A tryptophan on one of the target's helices sat in the middle of the binding site, flanked by other aromatic side chains, a glycine-containing loop and several aspartates. The target was an exonuclease domain-containing protein from Alphaproteobacteria, possibly a single domain of it, and the binder was a helical minibinder of 85 residues. Every structure and binding outcome here was predicted, and none was measured.

Target sequence: MKDIAFIDLEASGLGAKSWPIEAGWCFLSGNPQALLIKPHATWPLDQWDEAAFALHGVAYDDLLKAGVAIEEVCTALNEALAGKKVYSDAPDWDGFWFYRLFQAAGVRQEFVLRDFYDVFRNTPKEILKSIVEEANKNAPRAHRAVPDVLHMRALYELAAKQN

Starting binder: SDELIEFARQFLKFRRPWMRFFRKEIERGGLNPDMEEKIDIMEEVIEEMQEFLRKYYEERGELPSDEEILEAFKRIVRRVISRMR

Predicted structure:
Amino acid sequence: MKDIAFIDLEASGLGAKSWPIEAGWCFLSGNPQALLIKPHATWPLDQWDEAAFALHGVAYDDLLKAGVAIEEVCTALNEALAGKKVYSDAPDWDGFWFYRLFQAAGVRQEFVLRDFYDVFRNTPKEILKSIVEEANKNAPRAHRAVPDVLHMRALYELAAKQN
Amino acid sequence: SDELIEFARQFLKFRRPWMRFFRKEIERGGLNPDMEEKIDIMEEVIEEMQEFLRKYYEERGELPSDEEILEAFKRIVRRVISRMR
């Protein structure tokens, strides 16, 4: 029953060497979860982009004050997501950021990302357009991990109603 | 800068087709990079894209069209990957 999860990461920047600042996830039911990620000493400050900051609105000092240590973040992610079908809407980029996170923590990643848009591989384009329009009204994206995983859940639920 | 903001907008707009093309070019090139190598390749591509946008704006006083950006991305990916063979 609870074998599906949606995951999203926010990052310090848009480059491939940027680092994760927030992880969020949810299941088909229940409340979403999120953790701010305390910057690790090995993560370069020149990968902090003002353009990315303009999108997510999380200040560097907030990460230092409220961020969770990367070892605890990795443990929480493994406990929540191991054995689940874990969907990401950007699995290549979330993959880069998870790699950086787990490598720095020295923890083995125990889940595999699936491309969320595979859910729609057999969905006619006109129906997909209406699903996206409805999800944009009811659960809009906001460049933060919680709204963005709830957006994916809404899309998934609407797709399930179509068949 | 304005160039970086425009790159961010284009990156968000085209992220999925860019990664699809990137994966296909790695495969066509006969490469089997590990994750650290993939990250390094993509970072080099991004650096060259930023330089393309900077030079384009410097020379013309305007930013390139979506089509010009996509074609530049394809050209840059092919060039970066060819240097790794």
């Amino acid at each position: 029953m609870k074998d599906i999860a949606f995951i999203d990461l926010e990052a310090s920047g848009l480059g491939a060497k940027s680092w994760p600042i927030e992880a969020g996830w949810c299941f088909l039911s229940g409340n979403p979860q999120a953790l701010l990620i305390k910057p690790h000493a090995t993560w370069p400050l020149d990968q902090w982009d003002e353009a990315a900051f303009a999108l997510h609105g999380v200040a560097y000092d907030d990460l230092l004050k409220a961020g969770v240590a990367i070892e605890e973040v990795c443990t929480a992610l493994n406990e929540a997501l191991a054995g689940k079908k874990v969907y990401s809407d950007a699995p290549d980029w979330d993959g880069f950021w998870f790699y950086r996170l787990f490598q720095a923590a020295g923890v083995r990643q125990e889940f595999v990302l699936r491309d969320f848009y595979d859910v729609f591989r057999n969905t006619p384009k006109e129906i997909l357009k209406s699903i996206v329009e409805e999800a944009n009204k009811n659960a809009p994206r906001a460049h933060r991990a919680v709204p963005d995983v709830l957006h994916m859940r809404a899309l998934y639920e609407l797709a399930a109603k179509q068949n | 800068s304005d160039e970086l903001i425009e790159f961010a907008r284009q990156f968000l707009k085209f992220r999925r087709p860019w990664m699809r093309f990137f994966r296909k070019e790695i495969e066509r090139g006969g490469l089997n990079p590990d994750m650290e190598e993939k990250i390094d390749i993509m970072e080099e591509v991004i650096e060259e894209m930023q330089e393309f946008l900077r030079k384009y704006y410097e020379e013309r006083g305007e930013l390139p069209s979506d089509e010009e950006i996509l074609e530049a991305f394809k050209r840059i990916v092919r060039r970066v990957i060819s240097r790794m063979r």

That tryptophan, W93, was approached by the binder's first two helices. Helix 1 also reached the target's L14, A51, D92, D115 and Y117, while helix 2 lay against its G15–K17 loop, F96 and Y99. Each new design was built on the best one so far, called the working design, and compared with it.

The first design combined L12I/M42R. The binder's L12 had only grazed the target's L55, whereas M42 rested against the target's A16, W93 and F96. The pair sharply lowered predicted affinity, and no reliable binding arrangement emerged. Pushing a charged arginine into an aromatic patch was a plausible cause, though L12I could have contributed.

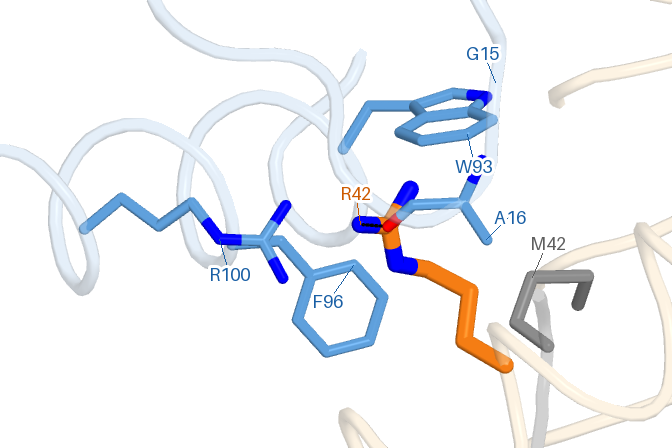
M42R near the target's A16, W93 and F96, with the old side chain in gray, the new one in orange and target residues in blue. Dashes in these pictures mark polar contacts in a single prediction; the discussion ignores those that don't recur across predictions.

Next came L4R/M35V. L4 had made no lasting contact with the target, and M35 had lain against the target's F96 and Y99. The modelled complex bound less tightly than the working design. R4 formed a salt bridge with the target's D49, while V35 kept Y99 but lost F96, which the binder's K38 now touched. Valine's shorter reach may have cost more than the new ion pair returned.

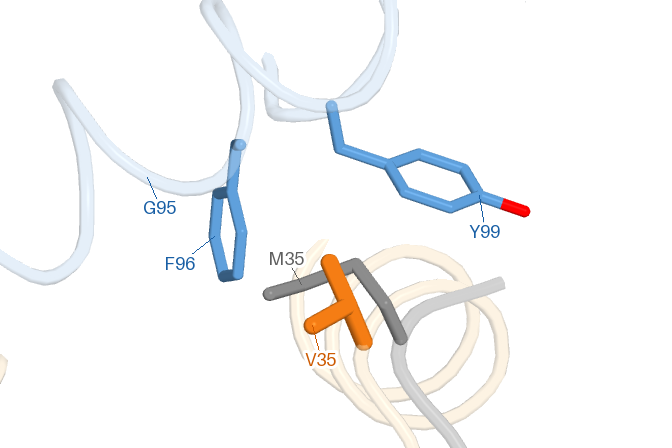
M35V beside the target's G95, F96 and Y99.

E43K reversed the charge of a glutamate that had hydrogen-bonded to the backbone of the target's A16 and K17 and leaned on K17. The variant performed far worse than the working design in prediction, with no dependable placement on the target. Backbone NH groups need an acceptor, which lysine cannot supply, and the nearby K17 probably repelled it as well.

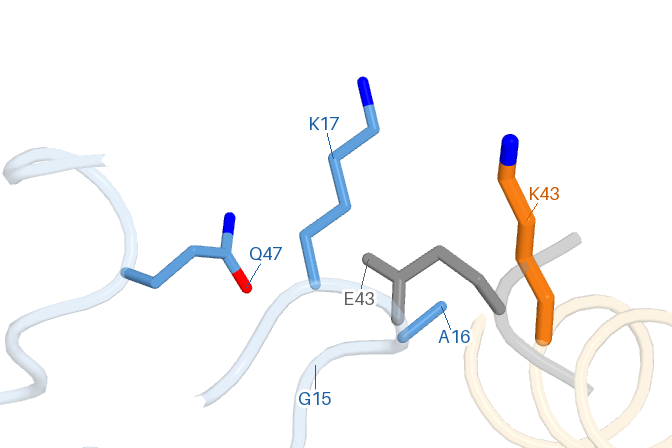
E43K by the target's G15, A16, K17 and Q47.

L70M changed a residue in the binder's helix 3 that had no regular contact with the target. The model suggested that it tightened binding, and it became the working design. M70 also stayed clear of the target, so the contacts did not explain the gain.

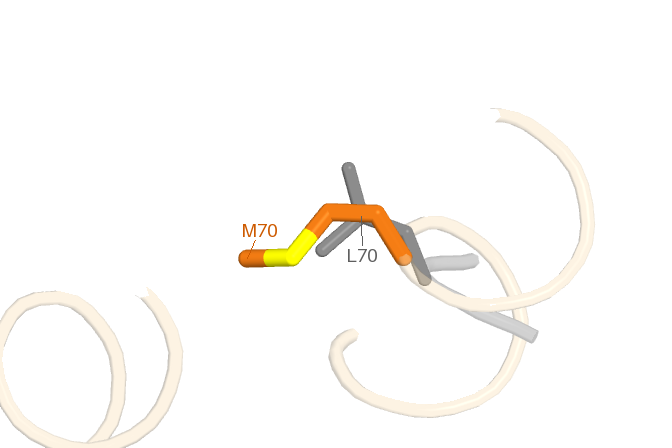
L70M, with no target residue close enough to be drawn.

In E36D/M42I, the original E36 had touched the target's Y99, and M42 its A16, W93 and F96. Carrying both substitutions, the binder formed a predicted interaction that roughly matched the working design's, and they were not kept. D36 stayed against Y99 and hydrogen-bonded to it, while I42 retained methionine's partners. Position 42 apparently had room for a different hydrophobic side chain.

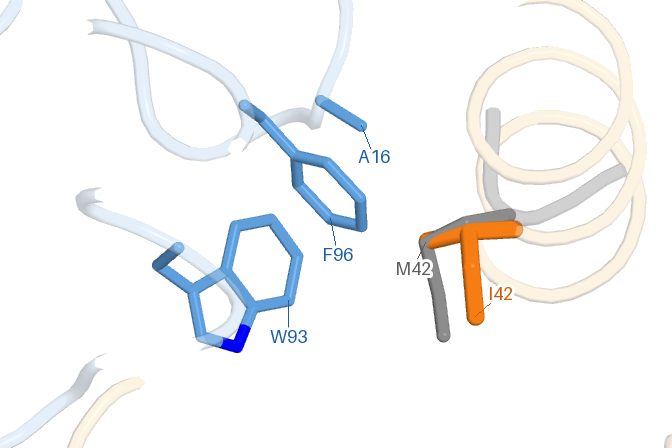
M42I among the target's A16, W93 and F96.

R15M replaced an arginine that had formed a salt bridge with the target's D89, lain against W93 with a backbone hydrogen bond to it, and sat near the like-charged R141. Computed affinity fell steeply. M15 touched the target's A90 and W93 but made neither polar interaction, and the binder's L12 slipped off the target's L55. Nonpolar contact alone seemed a poor replacement for what arginine offered here.

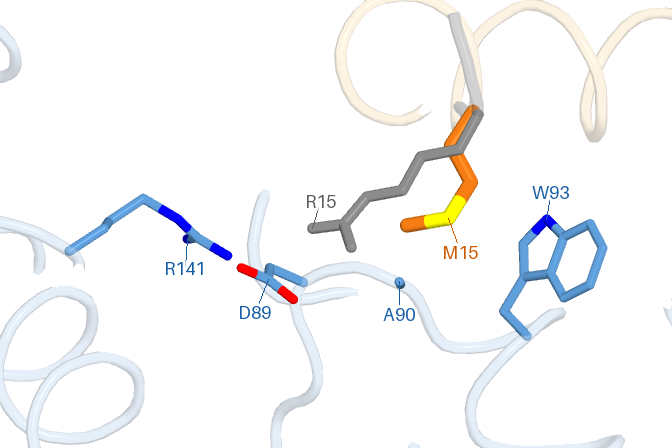
R15M with the target's D89, A90, W93 and R141.

R16Y altered the neighboring arginine, which had paired with the target's D115, hydrogen-bonded to the D89 backbone and rested on Y117. The complex was predicted to bind less tightly than the working design. Y16 still touched Y117 and hydrogen-bonded to D115, and the binder's R23 picked up a salt bridge to that aspartate. A neutral hydroxyl probably replaced only part of arginine's charged, multidirectional bonding.

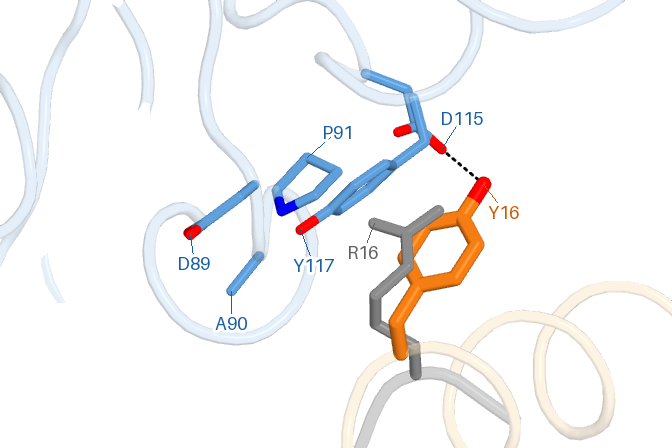
R16Y near the target's D89, D115 and Y117.

D40W exchanged an aspartate that had been salt-bridged to the target's K17. This variant performed much worse than the working design in the model. W40 found no stable partner on the target, so the binder had evidently given up an ion pair for a large ring that added nothing to the interface.

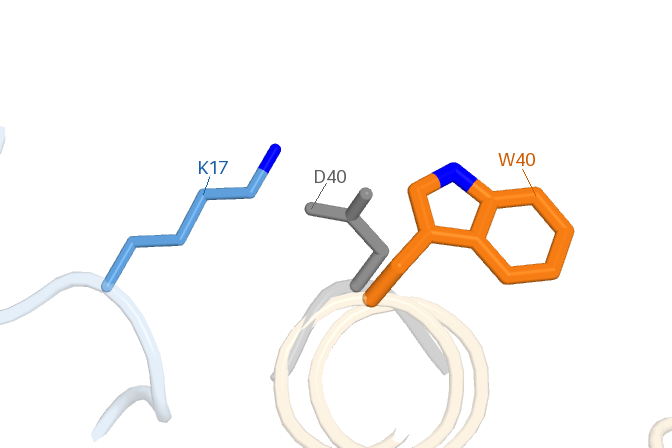
D40W opposite the target's K17.

I39Y/E43L changed two residues a helical turn apart. I39 had nestled among the target's A16, K17, F96 and Y99, and E43 had bonded to the backbone of A16 and K17. The prediction pointed to greatly loosened binding and gave no trustworthy pose. Tyrosine may have been too large for the space, and leucine could not accept hydrogen bonds, but the two effects could not be separated.

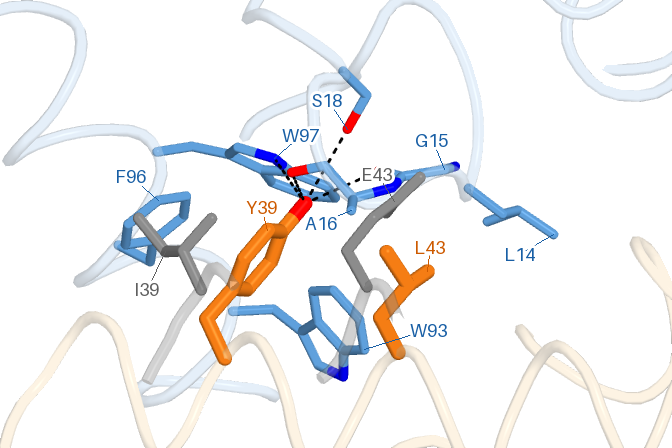
I39Y/E43L near the target's G15, A16, W93 and F96.

P33L/E43D paired a change at a loop proline, which had no persistent target contact, with a shortening of that same backbone-binding glutamate. The predicted interaction was stronger than the working design's, and both substitutions were carried forward alongside L70M. L33 remained off the target. D43 touched the target's K17 without the backbone bonds in this model, and the binder's M42 lost the target's A16. These contacts did not account for the improvement, although keeping a negative charge near K17 may have made the shorter side chain acceptable.

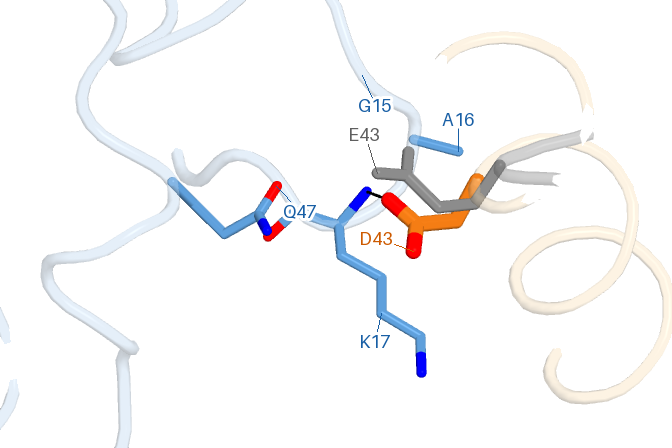
E43D alongside the target's G15, A16 and K17.

M19Y/I46L involved two residues bordering the target's W93: M19 had also touched the target's D92 and F96, and I46 its G15. Together they cut predicted affinity severely. Both new side chains kept the same partners. Elsewhere, the binder's F11 and M42 gained the target's W93 and A16, respectively, while its I5 lost the target's A54. The contacts offered no clear cause, though a rigid ring at position 19 may have crowded the site.

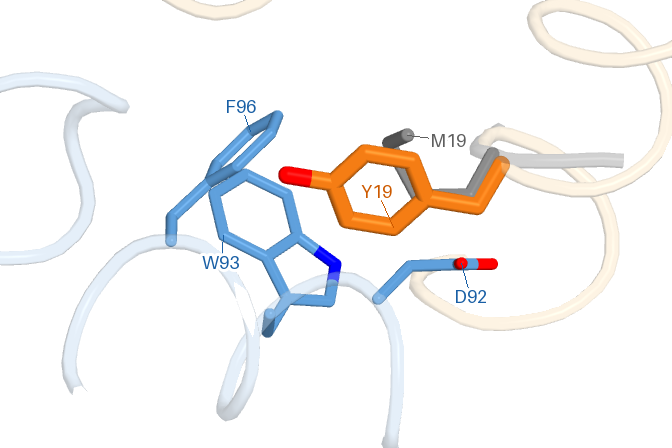
M19Y facing the target's D92, W93 and F96.

A8V enlarged an alanine that had sat against the target's A51 and L55. The modelled complex bound far less tightly than the working design. V8 added a contact with the target's L14, but the binder's L4 and L12 came away from the target's E50 and L55. The extra bulk probably wedged this end of helix 1 outward, showing how one new contact can cost others.

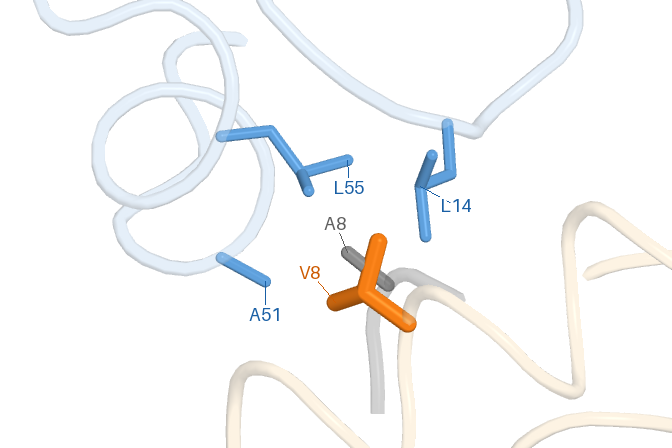
A8V with the target's L14, A51 and L55.

I46M revisited the isoleucine lying on the target's G15 and W93. The variant was predicted to perform about on par with the working design, which stayed as it was. M46 touched the same residues, suggesting that this position needed hydrophobic cover more than an exact shape.

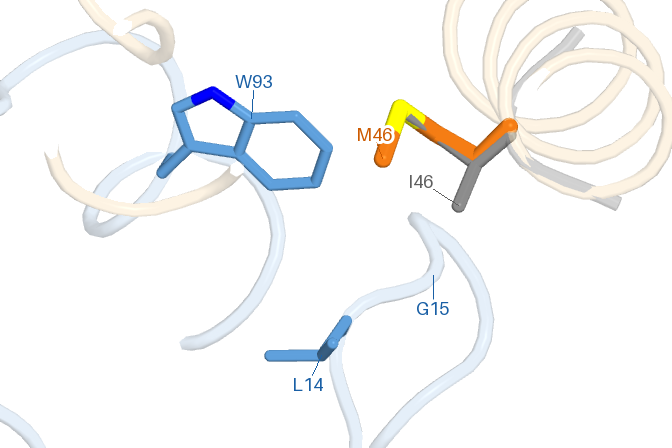
I46M near the target's L14, G15 and W93.

F11R/D43S replaced a phenylalanine that had rested on the target's L14 and the aspartate beside its K17. Modelling indicated much looser binding, with no convincing arrangement of the complex. Arginine would have put a charge against a leucine, while serine removed the charge that complemented a lysine. Either or both could have been responsible.

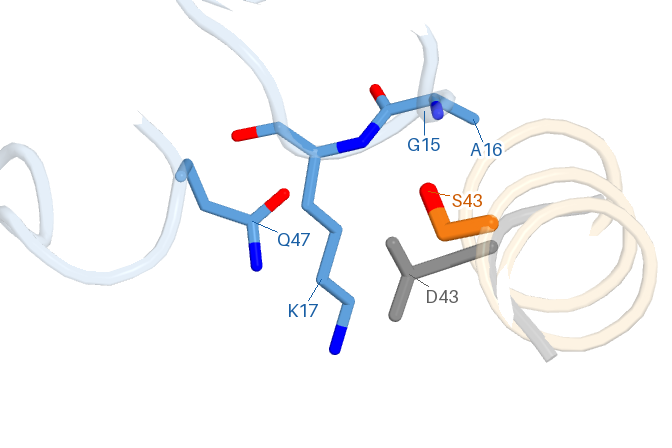
D43S near the target's A16 and K17, with the variant laid onto the earlier design's pose.

R16I/I39T touched both interface helices. R16 had engaged the target's D89 backbone, D115 and Y117, and I39 its A16, K17, F96 and Y99. The computed interaction was far weaker than the working design's. I16 reached only the target's A90, and T39 only its F96. Helix 2 made some new contacts with the target's loop, including a bond from the binder's D43 to the A16 backbone, but these apparently could not offset the lost salt bridge and thinner hydrophobic packing.

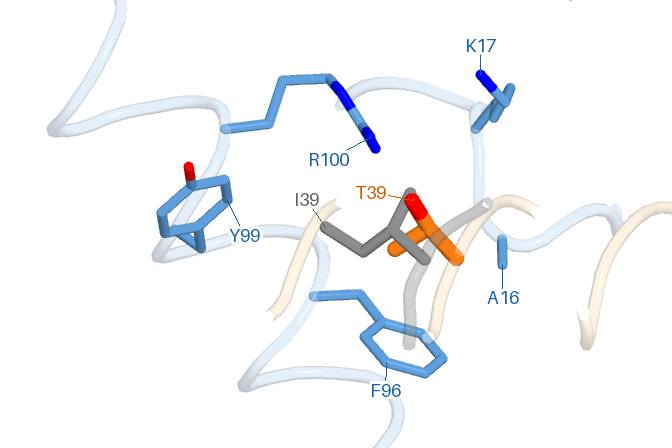
I39T amid the target's A16, K17, F96 and Y99.

R16W placed tryptophan where arginine had bonded to the target's D115 and D89 backbone and lain on Y117. Predicted affinity dropped heavily. W16 kept only Y117. The binder's R20 took up a salt bridge with the target's D115, but its L4, A8 and R15 each lost an interaction, hinting that helix 1 had shifted. As with tyrosine and isoleucine, an uncharged side chain seemed unable to reproduce arginine's polar anchoring.

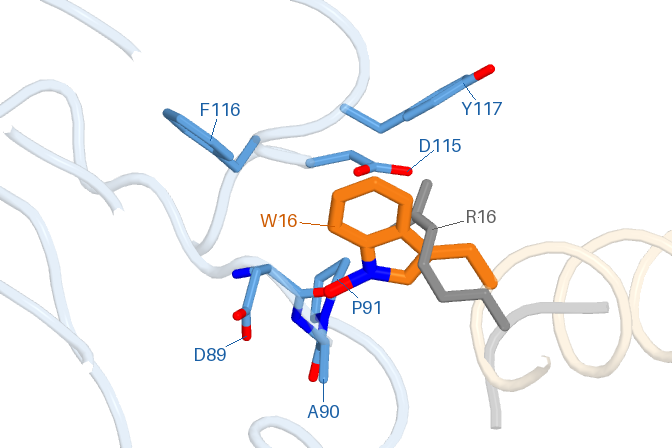
R16W by the target's D89, D115 and Y117.

L12K/M19G changed a leucine that had touched the target's L55 and a methionine that had contacted its D92, W93 and F96. The complex was predicted to bind more tightly, and this became the working design. K12 kept L55, formed a salt bridge with the target's E10, and both touched and hydrogen-bonded to its H143. G19 only brushed the target's D92 and W93.

Nearby, the binder's R20 gained a backbone hydrogen bond with the target's D92. Its R15 gained the target's W97 and left R141, but also lost the D89 salt bridge, so that pairing was apparently dispensable here. Lysine's reach into a polar pocket and the room freed by glycine were both plausible benefits, but neither substitution was tested alone.

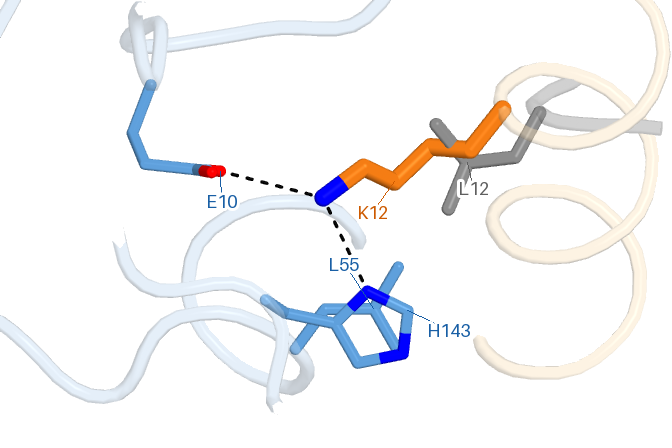
L12K with the target's E10, L55 and H143.

That design was the best overall. It carried L12K/M19G/P33L/E43D/L70M, was predicted to bind far better than the starting binder, and had a confidently modelled interface in which D43 made the backbone bonds to the target's A16 and K17 once made by glutamate.

Final binder: SDELIEFARQFKKFRRPWGRFFRKEIERGGLNLDMEEKIDIMDEVIEEMQEFLRKYYEERGELPSDEEIMEAFKRIVRRVISRMR

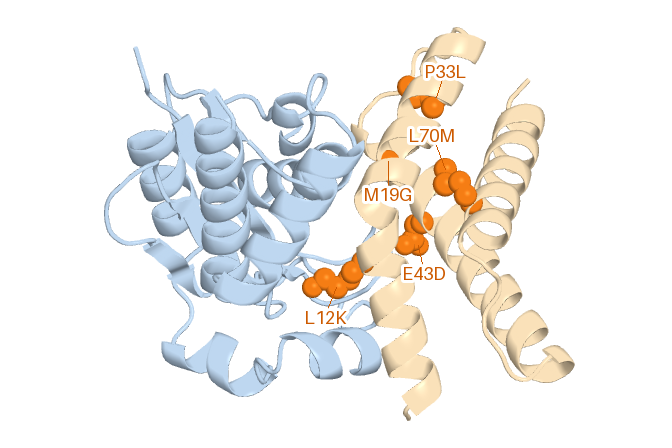
The whole final complex, with the target in pale blue, the binder in pale orange and side chains that differ from the start as orange spheres.

For this target, the predictions favored hydrophobic cover around W93, F96 and Y99, bordered by well-placed charges. On the binder's helix 1, that meant a small alanine at 8, arginine at 15 against the target's W93, and arginine at 16 against its D115. The best design also retained phenylalanine at 11 and combined lysine at 12, reaching the target's E10 and H143, with glycine at 19. On helix 2, the models favored medium-sized hydrophobic residues at 35, 39, 42 and 46, with some latitude at the last two, and acidic residues at 40 and 43 facing the target's K17.

The predictions argued against extra bulk at 8, methionine at 15, uncharged replacements at 16, and removing or reversing the negative charges at 40 and 43. On the less certain evidence of paired substitutions, they also disfavored arginine at 11 or 42, valine at 35, tyrosine at 19, and tyrosine or threonine at 39.